# Reading the interface between a minibinder and a DGC domain protein

An arginine projects from a helix of the target, a DGC domain protein from Methanobrevibacter, and meets both a glutamate and a phenylalanine of a 91-residue minibinder.

Target sequence: MVDRIALAPCNGMSPNGLVSRVAVGDCRNENDNAISICMGSTSADIEGKNDEMLKKYPIVAVNGCPNGCVNKILANKGIDVAGTVAVNEILEGFDVSARDPFRLDSEAEECVKIIKDELTKTINKIS

Starting binder, the initial lead: SLEDYYLLYQMAFGEFEEYLPYAFGRYIYPEMDKMSKEEAIKLMEKLLKDFKKFLIKKYKKGGTEDAEEVVEEVYEELKDYFLAFVAAQYN

Computed backbone of the complex, before any changes:
Amino acid sequence: MVDRIALAPCNGMSPNGLVSRVAVGDCRNENDNAISICMGSTSADIEGKNDEMLKKYPIVAVNGCPNGCVNKILANKGIDVAGTVAVNEILEGFDVSARDPFRLDSEAEECVKIIKDELTKTINKIS
Amino acid sequence: SLEDYYLLYQMAFGEFEEYLPYAFGRYIYPEMDKMSKEEAIKLMEKLLKDFKKFLIKKYKKGGTEDAEEVVEEVYEELKDYFLAFVAAQYN
């Protein structure tokens, strides 16, 4: 049984970046074994002071766009992920989109719910 | 052990660092035009205290030793920075 699962959201200034951050925060709040990772401080930690902690738990990368910045940052540190959630790809299957990089309107909240549900499934599958 | 304490400290520190954009984006930024700078700072302070209590309970539920000491230490280290961040968004 896995003790904790780390969720690493996109830090990007895009509507789907906002969706990824909010969905991760909601999952961390709702799941006792879910923790969240700050990707800004992770990328800034060039000496690897946090690497032992980052390698201790399975990581789910949550990317807002196809560039996959979360995976690239972790790969540069030699850290493998246990899963990847691509917000843009998942939302293609639904008739909703986020359009504001700063404000969650009701449609964006629906996007968050969709991604949160997918993250919850991923957490349960890895657990 | 000191090693377990340090790993927990790093985990809590990362949680707080991620919480800042989450809480600001979810609870403060959407309502900034409806509250004063002082009200926003007080809301962030309340949110940080609530998050601190939440993390302590969560870590204790997971059987983590030193949860209260570690989370309190991280909270005290970061609190003033987070409040200053909110204040800075009001020009």

Every structure here, and every gain, loss or unchanged result, is computed rather than measured.

## Round 1: E17Q

Binder Glu17, on helix 1, rests against target Cys38 and hydrogen-bonds to Ser41. What does E17Q do?

Predicted binding is about the same, and the current lead stays. Glutamine keeps both contacts, which suggests that they do not need a charge.

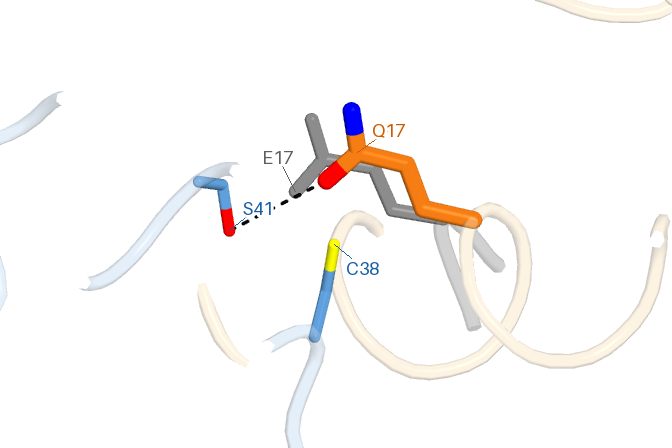
E17Q near target Cys38 and Ser41, with the old side chain gray, the new one orange and target residues blue. Each close-up shows one of several predicted models, with close polar atoms joined by dashes; the text goes by what most predictions agree on, which may be fewer bonds.

## Round 2: E15H

Binder Glu15, on helix 1, forms a salt bridge with target Arg28, touches Ile35 and hydrogen-bonds to Ser36. How does E15H fare?

The calculation strongly disfavors it, and Glu15 stays. No reliable bound arrangement emerges, probably because histidine cannot reproduce the carboxylate's charge pairing and hydrogen bonds.

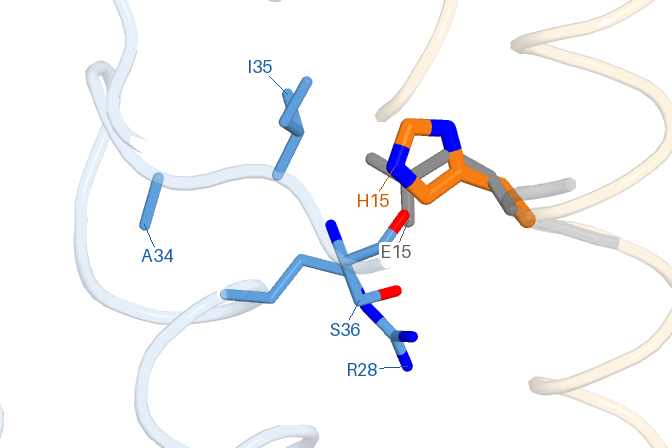
E15H beside target Arg28, Ile35 and Ser36.

## Round 3: P30D

Pro30, in a binder loop, only grazes target Arg103. What follows from P30D?

The variant is far less likely to bind, by the model, and is dropped. Its placement is uncertain. So slight a contact does not explain the loss, though proline may hold the loop in shape.

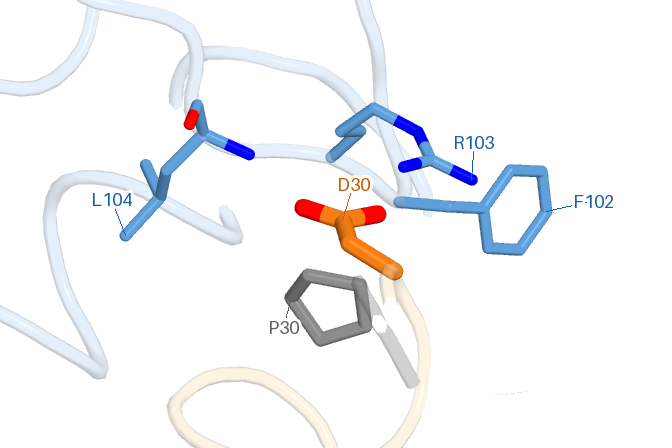
P30D laid onto the earlier design's pose, near target Phe102, Arg103 and Leu104.

## Round 4: F51Y

Binder Phe51, on helix 2, lies against target Arg28. What happens when F51Y adds a hydroxyl?

A much weaker binder is expected, so phenylalanine remains. The model cannot place the variant with confidence. Perhaps the hydroxyl lacks room or a polar partner.

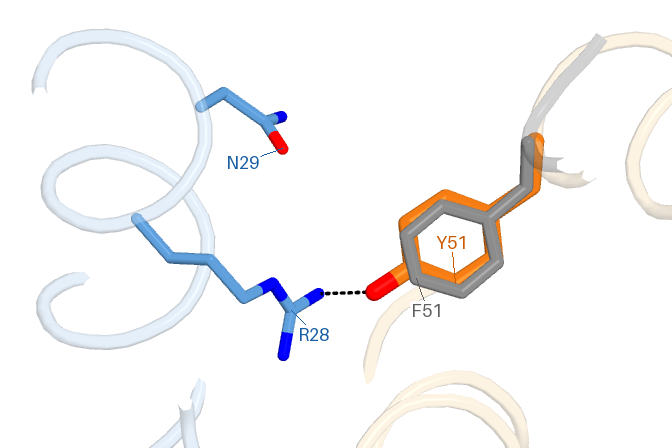
F51Y with target Arg28 and Asn29.

## Round 5: R26G

Binder Arg26, on helix 1, touches target Val22 and forms salt bridges with Asp26 and Glu109. How does R26G compare?

It is predicted to destabilize the complex greatly and is set aside. No dependable pose results. Glycine removes the charge pairing and may also loosen the helix.

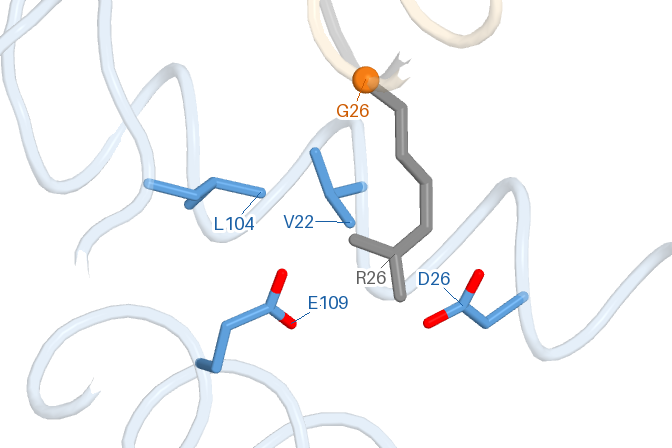
R26G overlaid on the earlier design's pose, with target Val22, Asp26 and Glu109.

## Round 6: L7R

Binder Leu7, early in helix 1, sits against target Glu52 and Met53. What is the effect of L7R?

This replacement is heavily disfavored by the calculation, and Leu7 stays. The bound geometry is unresolved. Although arginine could in principle pair with Glu52, the surface around Met53 seems to prefer a nonpolar neighbor.

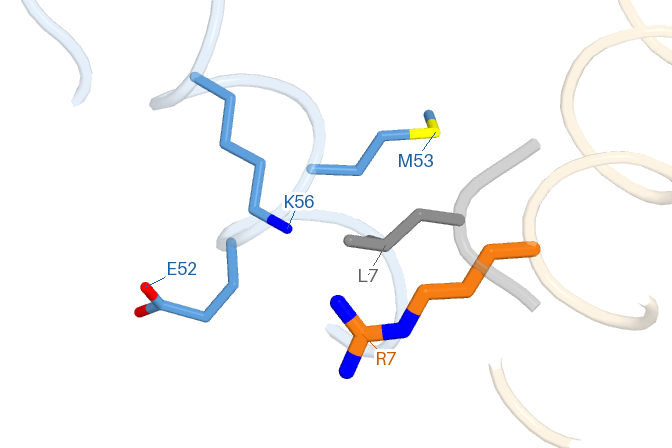
L7R near target Glu52, Met53 and Lys56.

## Round 7: G14N

Binder Gly14, midway along helix 1, scarcely reaches target Ser36 and Cys38. What does G14N change?

The variant is expected to be a much stronger binder and becomes the current lead. Asn14 nestles against target Ile37 and Met53 and hydrogen-bonds to Asn50 and the Cys38 backbone. Other contacts shift too, but the likely explanation is that the amide fills a gap while satisfying polar groups.

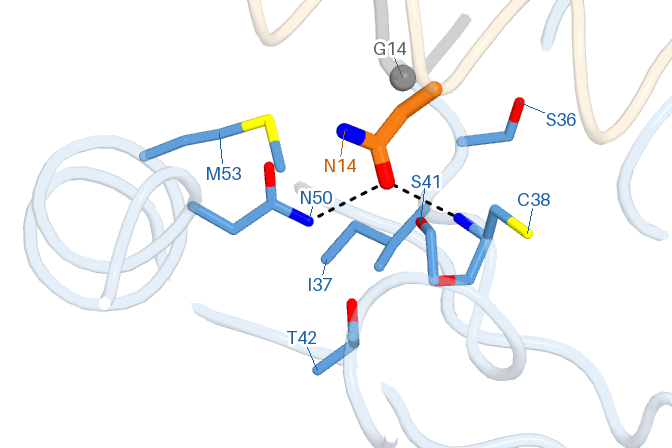
G14N among target Ile37, Cys38, Asn50 and Met53.

## Round 8: T64Y

In the current lead, binder loop residue Thr64 has no consistent target contact. How does T64Y fare?

By the model, binding is less likely, and Thr64 is kept. Tyrosine touches and hydrogen-bonds to target Arg4, but binder Met11 loses its contacts with target Arg4, Ile35 and Tyr57. The new interaction may displace more valuable packing.

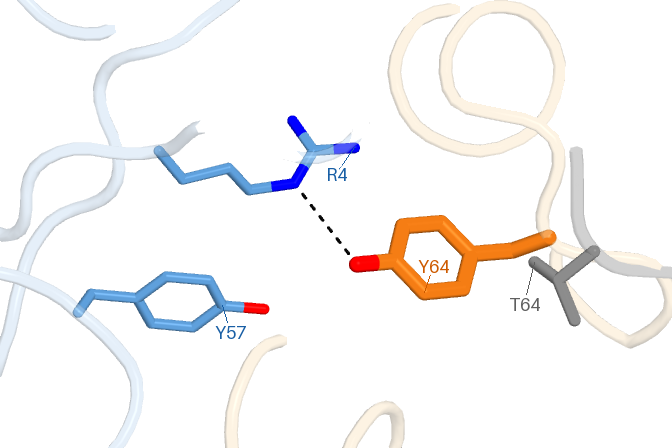
T64Y beside target Arg4 and Tyr57.

## Round 9: F51Q

The ring of binder Phe51 still meets target Arg28. What if F51Q puts an amide there?

A large destabilization is predicted, leaving the current lead in place. Glutamine hardly contacts Arg28. Together with the tyrosine result, this suggests that the site prefers a ring with no polar group.

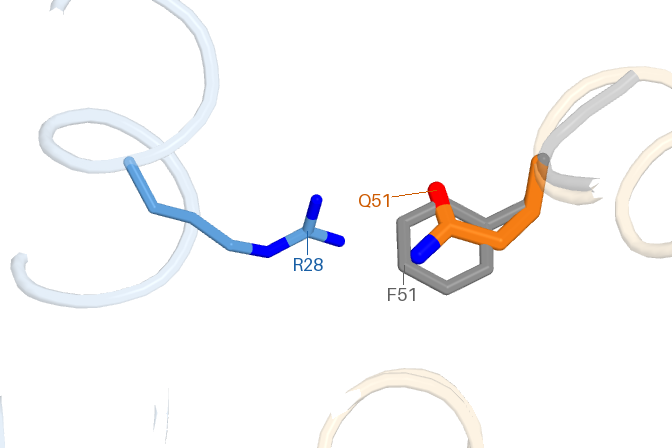
F51Q next to target Arg28.

## Round 10: Y22S

Binder Tyr22, on helix 1, covers target Val22 and Gly25 and hydrogen-bonds to Asp26 and Asn29. What comes of Y22S?

Expected binding is far weaker, so Tyr22 stays. Serine retains only the Val22 contact and is apparently too short to reach the polar partners. A new backbone hydrogen bond between binder Gly25 and target Leu104 does not compensate.

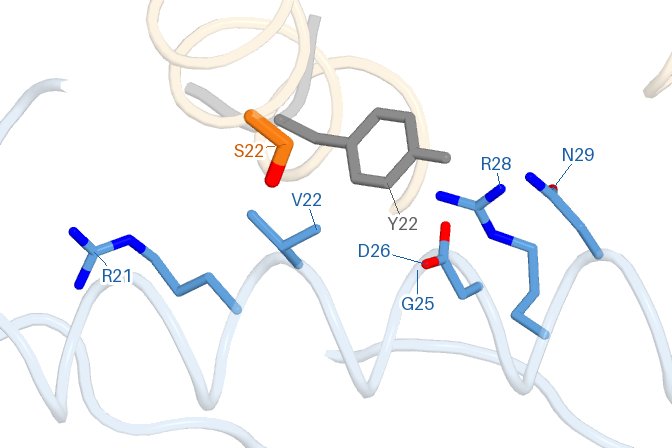
Y22S with target Val22, Gly25, Asp26 and Asn29.

## Round 11: Q10L

Binder Gln10, on helix 1, leans on target Lys49. How does the complex respond to Q10L?

The calculation disfavors it by a wide margin, and it is discarded. Leucine only brushes target Lys49, Asn50 and Met53. Among other shifts, binder Asn14 loses its hydrogen bond to Asn50, so glutamine may support that polar neighborhood.

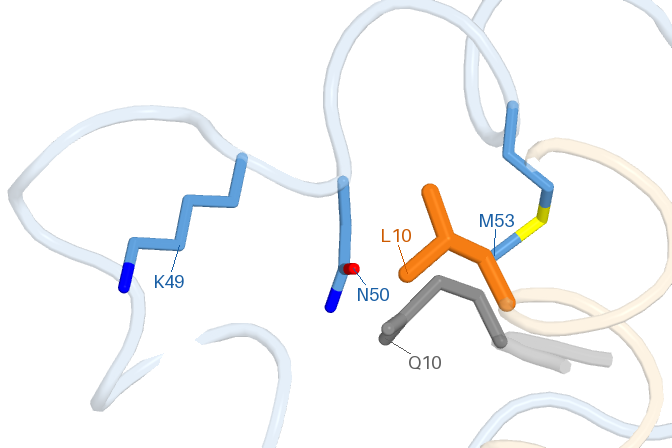
Q10L near target Lys49, Asn50 and Met53.

## Round 12: K58G

Binder Lys58, on helix 2, hydrogen-bonds to the target backbone at Arg28 and Ala34 and touches Asp32. What does K58G do?

The model makes binding much less likely, and lysine is retained. There is no trustworthy pose. Glycine cannot reach those backbone carbonyls, which probably costs helix 2 an anchor.

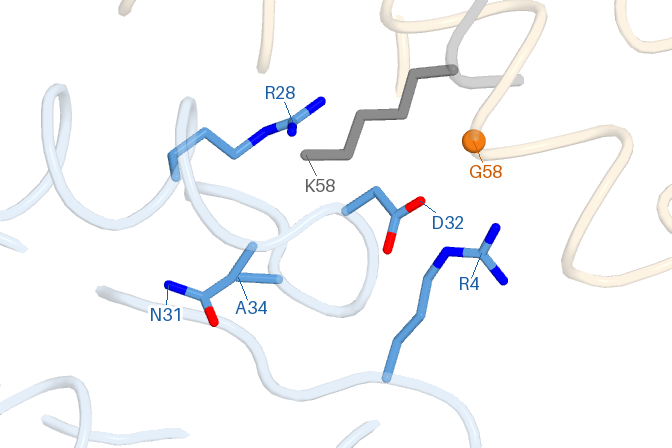
K58G beside target Arg28, Asp32 and Ala34.

## Round 13: N14D

Binder Asn14 contacts target Ile37 and Met53 and hydrogen-bonds to Asn50 and the Cys38 backbone. What happens when N14D introduces a charge?

A weaker binder is expected, so Asn14 remains. Aspartate keeps the backbone bond and gains a salt bridge to target Lys49, but loses the Asn50 and Met53 contacts. The bridge may not repay those losses and the cost of partly burying a charge.

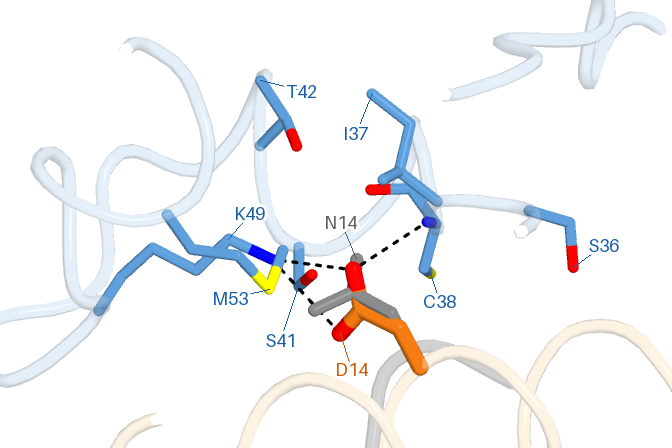
N14D among target Ile37, Cys38, Lys49 and Met53.

## Round 14: R26S

Binder Arg26 pairs with target Asp26 and Glu109 in the current lead. Where does R26S leave the design?

The complex is predicted to be far less stable, and arginine stays. No convincing placement is found. Since serine and glycine both fare poorly, the long, positive side chain is probably what matters.

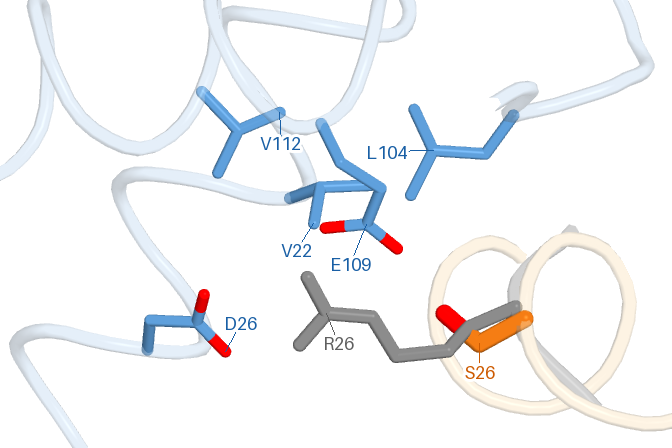
R26S laid onto the earlier design's pose, near target Val22, Asp26 and Glu109.

## Round 15: E18N

Binder Glu18, on helix 1, hydrogen-bonds to target Asn11 and touches Ile37 and Cys38. What is the result of E18N?

Strongly favored by the calculation, it joins G14N in the current lead. Asn18 hydrogen-bonds to target Ser36 and the Ile37 backbone while still touching Cys38, and binder Gln10 gains contacts with target Asn50 and Met53. A shorter, neutral amide plausibly fits this stretch of backbone better.

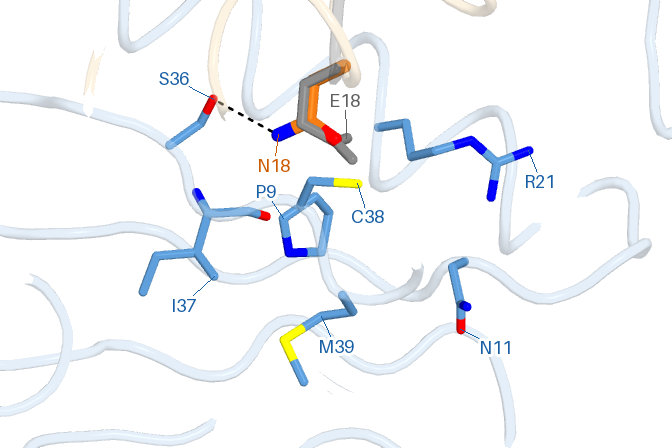
E18N with target Asn11, Ser36, Ile37 and Cys38.

## Round 16: F24M

Binder Phe24, on helix 1, makes only glancing contact with target Phe102. How does F24M compare?

It is predicted to stabilize the complex and is carried forward. Methionine touches Phe102 just as lightly, so the contacts do not explain the gain.

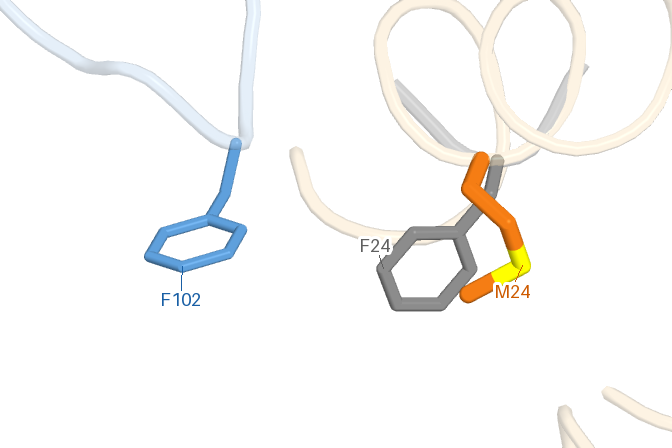
F24M beside target Phe102.

## What the target asks of a binder

The best design overall combines G14N, E18N and F24M and is expected to bind far more strongly than the start.

Final sequence: SLEDYYLLYQMAFNEFENYLPYAMGRYIYPEMDKMSKEEAIKLMEKLLKDFKKFLIKKYKKGGTEDAEEVVEEVYEELKDYFLAFVAAQYN

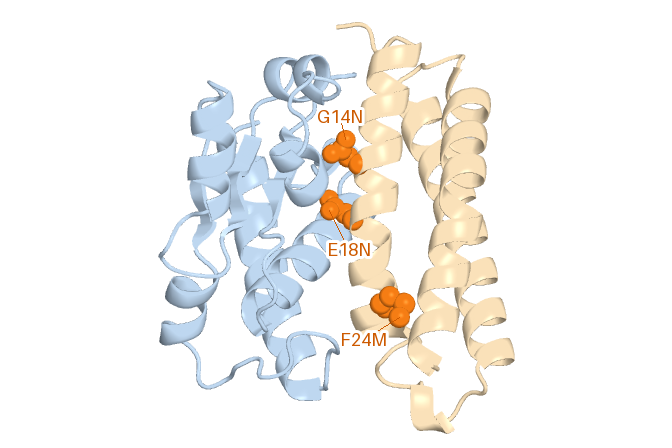
The final complex, with the target pale blue, the binder pale orange and side chains that differ from the start as orange spheres.

The predictions favor short, neutral amides at binder positions 14 and 18, hydrogen-bonding along the target from Ser36 to Cys38. Around target Arg28, they favor the binder's acidic Glu15, nonpolar Phe51 ring and backbone-binding Lys58. Binder Tyr22 and Arg26 supply the reach and charge suited to target Asp26 and its neighbors, while nonpolar Leu7 and polar Gln10 suit the region around target Met53. Binder Pro30 and Met24 are preferred for less clear reasons, and position 17 accepts glutamate or glutamine.

The calculations argue against trimming the long side chains at binder positions 22, 26 and 58, putting arginine at 7 or aspartate at 14 or 30, and adding polarity at 51. They also disfavor tyrosine at 64, where a new contact comes with lost packing elsewhere.